Side-chain changes in a nanobody directed at UPF0102 protein Kole_1919

The site on Kole_1919, a UPF0102 protein from Thermotogota, posed a mixed chemical problem. A binder had to cover nonpolar side chains where a helix met a sheet, satisfy exposed backbone groups, and accommodate nearby charges of both signs. All structures were computed, and every binding outcome was a prediction drawn from a modelled interface, not a measurement.

Target sequence: MDDMSLKKGKEFEERASKFLKKQGYKILARNVRYSFGELDIVARKGKTLVFVEVKGGNPDFPPRMRVDRAKLRRLELAAYKYIKDFSPKFEESRLDVIEVLSNGEINHLKGVGRW

Starting nanobody: QVQLVESGGGSAQPGGSLRLSCAVSGSSFKRLPAGWFRQAPGKQRELVARIFSNDADINYADSVKGRFTISRDNGWNTVYLQSNSLKPEDSAVYYCNVMRRRGDFIIIRQYWGQGTQVTVSS

Modelled complex:
Amino acid sequence: MDDMSLKKGKEFEERASKFLKKQGYKILARNVRYSFGELDIVARKGKTLVFVEVKGGNPDFPPRMRVDRAKLRRLELAAYKYIKDFSPKFEESRLDVIEVLSNGEINHLKGVGRW
Amino acid sequence: QVQLVESGGGSAQPGGSLRLSCAVSGSSFKRLPAGWFRQAPGKQRELVARIFSNDADINYADSVKGRFTISRDNGWNTVYLQSNSLKPEDSAVYYCNVMRRRGDFIIIRQYWGQGTQVTVSS
Repeated sequence: MDDMSLKKGKEFEERASKFLKKQGYKILARNVRYSFGELDIVARKGKTLVFVEVKGGNPDFPPRMRVDRAKLRRLELAAYKYIKDFSPKFEESRLDVIEVLSNGEINHLKGVGRW
Repeated sequence: QVQLVESGGGSAQPGGSLRLSCAVSGSSFKRLPAGWFRQAPGKQRELVARIFSNDADINYADSVKGRFTISRDNGWNTVYLQSNSLKPEDSAVYYCNVMRRRGDFIIIRQYWGQGTQVTVSS
């Protein structure tokens, strides 16, 4: 990954974090990395613990609602490890996706997954 | 709906033992993280012990290591806390906890029992 890709990813995550704070979320952690997976943002609103995946998007394409199965498995492992390590207060958790579009818009897709 | 019922609490003298049990109904908790938390008056609820889906993956609070043992019987949906060498500071309401996954991977819901009182004489 080149330096420009890293800077764009960091910018997207920063914008997502600011957006979440404005929506009443408390940011618990960012860039939680393990050998087997990683979490972009861990947040909480009320009794809900929210794992947030941040993606860049293009307004010419529909927002992506799915995370592929391999990515979901890595996210699950990282989520359990985070909960084990930090014992965050929550009653339920969920996965959200935040798309940061090239035109500056932010799409917050709550509760992403197959139900 | 998952329901959890604790039992085995009571009074003990320092150095004594109690075995806490938590019966889980409404779902099998096999391969689900399960644990015990406690809350003393005026304090926040704290982790005592948690056993994860891999039964070899266990966390204990530092204050109970070597004295308490968490285990479970997946055939009877029961989690246990063997509490040895009890101290007055172990006095608290003890709560059983299970984390259950719903649907695809990441939806995790925590379930709590009503609590069982453990009182260790000073």

Numbering ran sequentially along each chain, not by an antibody scheme. Each round changed the best binder so far, called the parent.

Round 1. G103→D changed a CDR3 glycine that had no steady contact with the target. With this change, the binder ended up binding worse in the prediction, and the parent was kept. The variant could not be placed reliably, so no contacts explained the loss. The loop may have needed the flexibility of glycine.

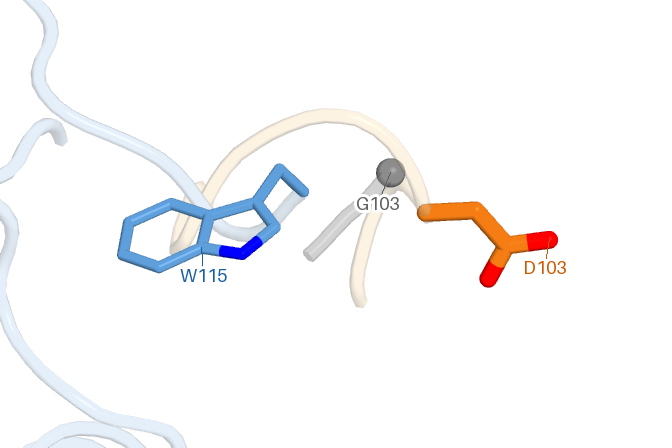
G103→D is shown with target W115, with the old side chain gray, the new one orange and the target blue. Here and below, any dashes link polar atoms that lie close in one sampled model; the text follows the consensus of the predictions, so the two can differ.

Round 2. R50→K and N59→M changed CDR2, where R50 grazed target I83 and S87 and N59 rested against target K84. For predicted binding, the pair was strongly detrimental, and it was discarded. No dependable arrangement of the complex emerged, and the effects of the two changes could not be separated.

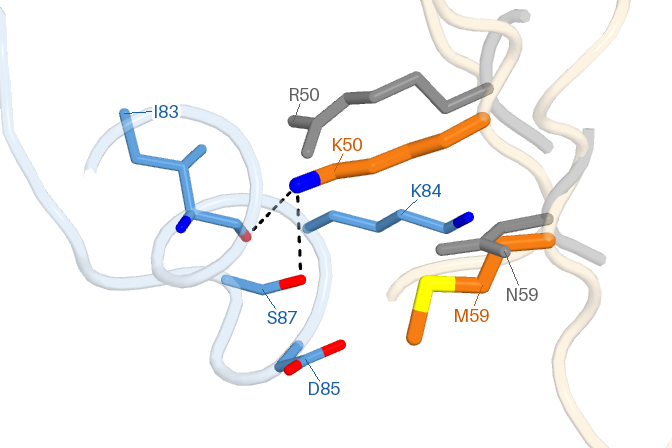
R50→K and N59→M are shown with target I83, K84, D85 and S87.

Round 3. N59→R and R101→S replaced a residue lying against target K84 and a CDR3 arginine that paired with target E76 but sat near the like charge of target R73. Predicted binding held steady, and the parent stayed. R59 touched target K84 and hydrogen-bonded to its backbone, while S101 only brushed target E76 and Y80. The new bond and reduced repulsion may have offset the lost salt bridge.

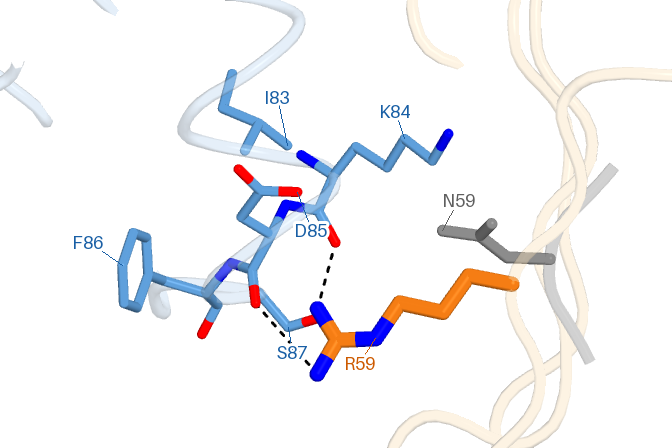
N59→R is shown with target residues I83 through S87.

Round 4. D57→S replaced a CDR2 salt-bridge partner of target K84, and I106→L changed a CDR3 residue seated against target L75, E76 and L95. Given both, the binder was expected to bind better, and it became the parent. S57 hydrogen-bonded to target K84, whose salt bridge passed to binder D55. L106 kept the nonpolar contacts and a backbone hydrogen bond to target S93, and added one to the backbone of target R94. Leucine may have seated the loop better along the strand, although neither change was tested alone.

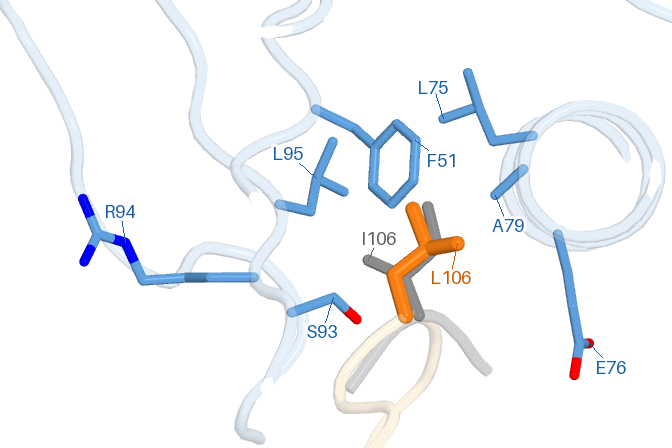
I106→L is shown with target F51, L75, E76, A79 and S93 through L95.

Round 5. S57→Y, N59→D, L106→Y and I108→S came together. S57 and N59 had engaged target K84, L106 had lain against target L75, E76 and L95, and I108 had covered target Y80 and F90. The binder ended up with far worse predicted binding, and the set was dropped. No trustworthy complex was obtained. Tyrosine may have crowded position 106 while serine removed nonpolar cover at 108, but the CDR2 changes could also have contributed.

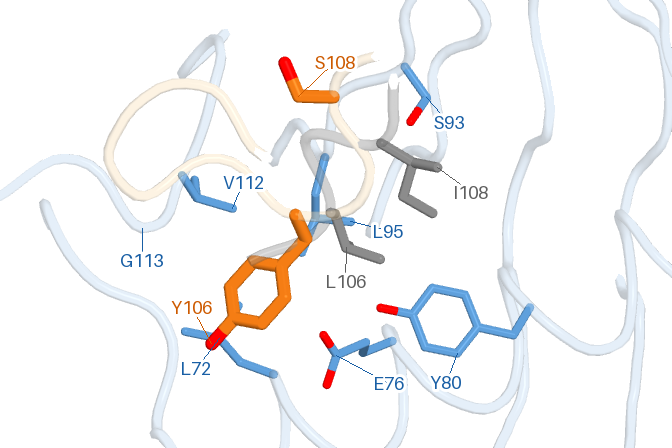
L106→Y and I108→S are shown with target L72, E76, Y80, S93 and L95.

Round 6. F52→W enlarged a CDR2 ring that leaned on target K84. For predicted binding, the change was beneficial, and it was carried forward. W52 reached target Y80 and I83 as well as K84. The broader indole probably covered more of this helix face, where a ring, a branched chain and the hydrocarbon stem of lysine lay together.

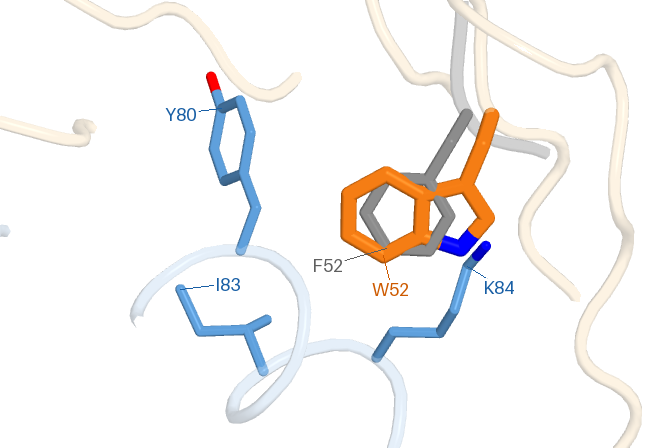
F52→W is shown with target Y80, I83 and K84.

Round 7. R101→F, L106→N, I107→Y and Q110→M changed CDR3. R101 had paired with target E76, L106 had nestled among target F51, L75, E76 and L95, I107 had touched target E92, and Q110 had hydrogen-bonded to the target backbone at F90 and E91. Predicted binding deteriorated sharply versus the parent, which was retained. The variant's placement was uncertain. A polar amide in a nonpolar pocket and the loss of the Q110 side-chain bond were plausible costs, though neither was isolated.

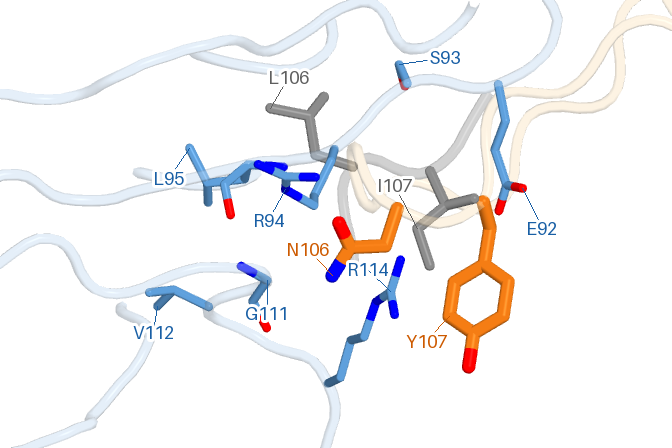
L106→N and I107→Y are laid onto the earlier design's pose, with target E92 through L95, V112 and R114.

Round 8. N59→Q, R101→Q, G103→L and Q110→R were combined. N59 had bonded to the backbone of target K84, R101 had paired with target E76, G103 had skimmed that glutamate, and Q110 had held target F90 and E91. Given these changes, the binder was expected to bind far worse, and they were not kept. It adopted a different pose, with Q59 at target G111, Q101 at target S93, L103 on target F90 and E91, and R110 at target R114. This suggested that the original alignment of CDR3 was no longer favored.

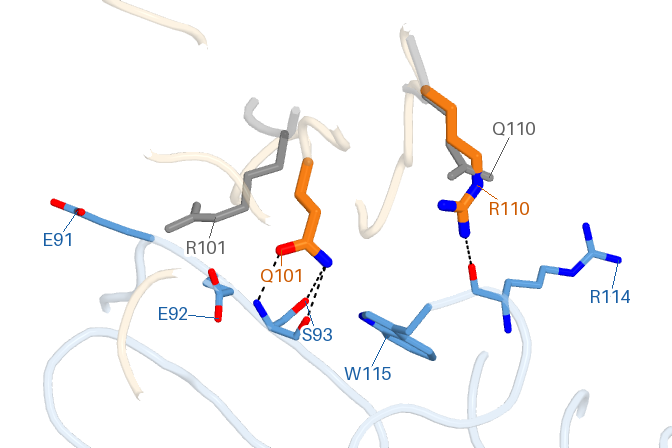
R101→Q and Q110→R are shown with target E91 through S93, R114 and W115, the old binder laid onto the new pose.

Round 9. F105→I replaced a CDR3 ring lying on target G113 and R114. The binder ended up with about the same predicted binding, so the parent remained. I105 touched the same two residues, suggesting that this contact did not require an aromatic ring.

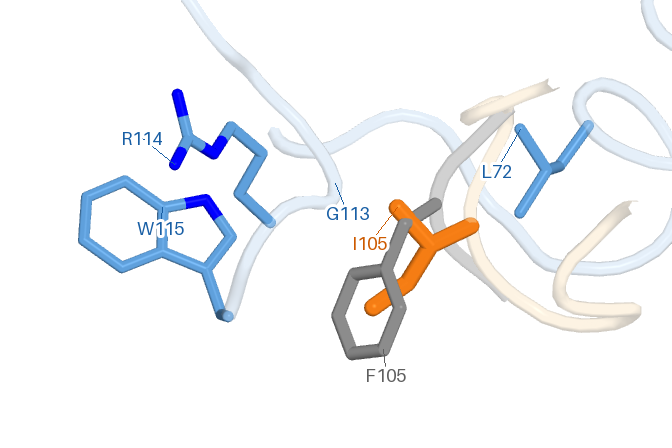
F105→I is shown with target L72, G113, R114 and W115.

Round 10. W52→Y and I107→T changed the ring spanning target Y80, I83 and K84 and the side chain beside target E92. For predicted binding, the combination was highly detrimental, and it was set aside. No reliable binding mode was found. A smaller ring may have given up helix coverage, consistent with round 6, but the threonine's share was unknown.

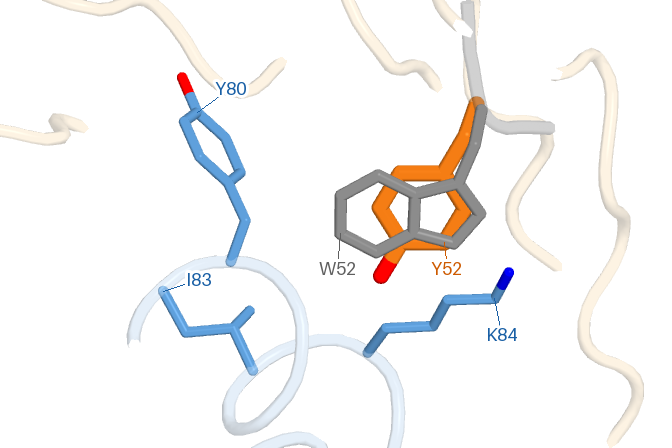
W52→Y is shown with target Y80, I83 and K84.

Round 11. L32→V shortened a CDR1 residue with no consistent target contact. Predicted binding improved over the parent, and the variant replaced it. V32 made no steady contact either, but binder L106 now also reached target A79. The benefit was probably indirect, perhaps a small resettling of the loops.

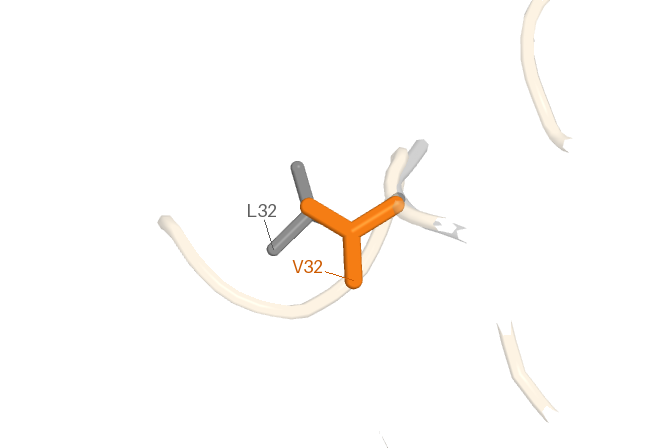
L32→V is shown with no target residue close enough to be drawn.

Round 12. N59→K put a positive charge at a position that only grazed target K84. Given this change, the binder was expected to bind much as before, and the parent was kept. K59 hydrogen-bonded to target S87 and the backbone of target D85, while binder R109 lost its salt bridge to target E92. The gains and the loss may have cancelled.

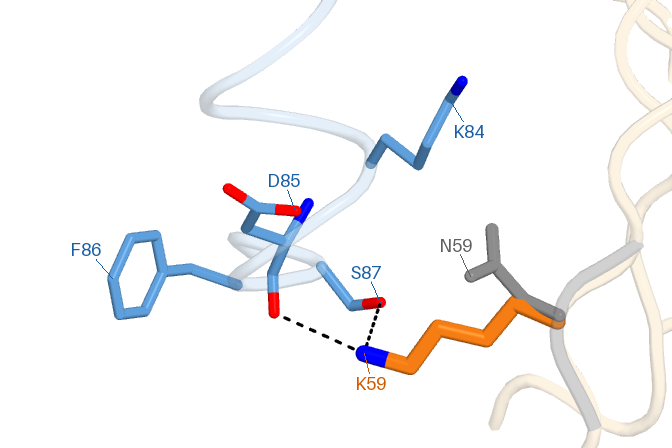
N59→K is shown with target residues K84 through S87.

Round 13. L106→V shortened the side chain lodged among target F51, L75, E76, A79 and L95. The binder ended up with weaker predicted binding, so leucine stayed. V106 lost target A79 but kept the other contacts and the backbone bond to target S93. Valine probably filled the pocket less completely.

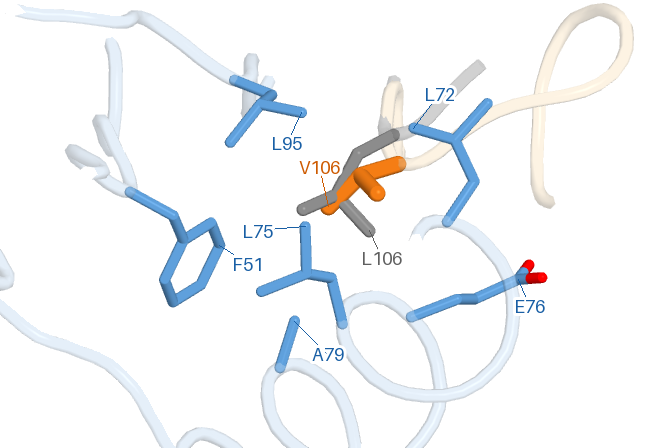
L106→V is shown with target F51, L72, L75, E76, A79 and L95.

Round 14. P33→A, D104→S, I107→D and I108→L were made together. P33 in CDR1 had no steady contact, D104 had brushed target R69 and L72, I107 had touched target E92, and I108 had covered target Y80 and F90. For predicted binding, the set was beneficial, and all four were adopted. A33 still made no steady contact, S104 met target G113, and D107 formed a salt bridge with target R114. L108 kept target Y80 and its backbone bonds to target S93, while binder M99 moved from target Y80 and I83 to F90. Binder V32 reached target Y80, and L106 again bonded to the backbone of target R94. The new charge pair and the repacking may both have helped, but no single change could be credited.

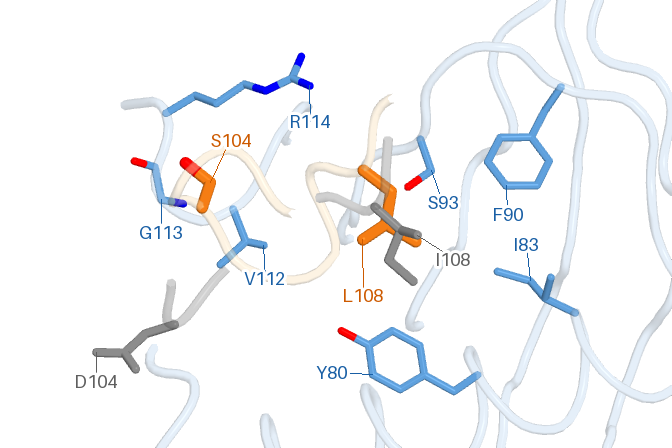
I108→L and D104→S are shown with target Y80, I83, F90, S93 and V112 through R114.

Round 15. F105→L replaced a ring that now rested on target L72. Predicted binding held steady versus the parent, which remained. L105 lay against target E76 and Y80, with a backbone hydrogen bond to the former, and binder N54 also engaged target Y80. However, binder S104, L106 and L108 lost target G113, A79 and Y80, respectively. The contacts appeared to be redistributed without net gain.

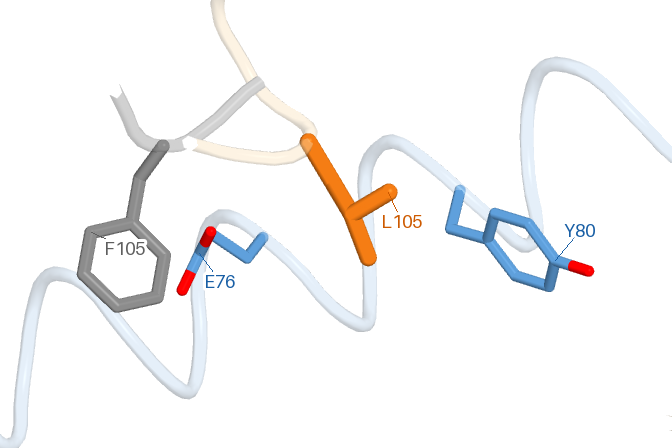
F105→L is shown with target E76 and Y80, the old binder laid onto the new pose.

Round 16. V32→Y enlarged the CDR1 residue touching target Y80. Given tyrosine, the binder was expected to bind worse, and valine was retained. Y32 still touched target Y80, but binder S104 lost target G113. The extra bulk may have displaced CDR3, in keeping with the earlier preference for valine over leucine.

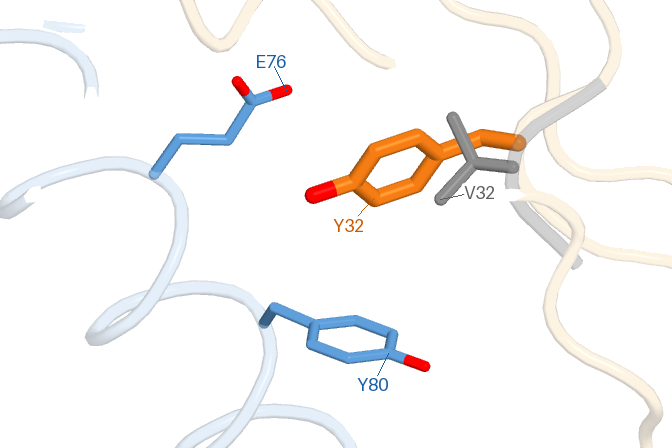
V32→Y is shown with target E76 and Y80.

The best design came from round 14 and was predicted to bind far better than the start, through a confidently modelled interface. It carried L32→V, P33→A, F52→W, D57→S, D104→S, I106→L, I107→D and I108→L.

Final nanobody: QVQLVESGGGSAQPGGSLRLSCAVSGSSFKRVAAGWFRQAPGKQRELVARIWSNDASINYADSVKGRFTISRDNGWNTVYLQSNSLKPEDSAVYYCNVMRRRGSFLDLRQYWGQGTQVTVSS

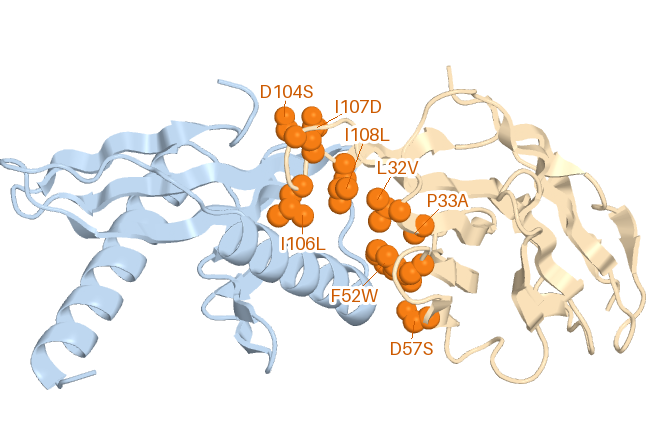
The whole final complex is shown with the target pale blue, the binder pale orange and side chains differing from the start as orange spheres.

Overall, the predictions favored a CDR3 whose positions 106, 108 and 110 hydrogen-bonded to the target backbone at R94, S93 and E91. Leucine at binder 106 suited the pocket formed by target F51, A79 and L95, and an aliphatic residue at 108 covered target Y80. Single changes supported tryptophan at binder 52, across the helix face, and a compact valine at 32. Around this core, binder D55, R101, D107 and R109 paired with target K84, E76, R114 and E92, respectively, though no pair was shown to be essential. Binder position 59 tolerated lysine, and 105 tolerated isoleucine or leucine, without gain.

The predictions disfavored shortening binder L106 to valine, placing a bulky residue at 32, and replacing G103 with aspartate. Less certainly, because these came only in combinations, they argued against tyrosine at 52, tyrosine or asparagine at 106, serine at 108, and replacing binder R50 or Q110.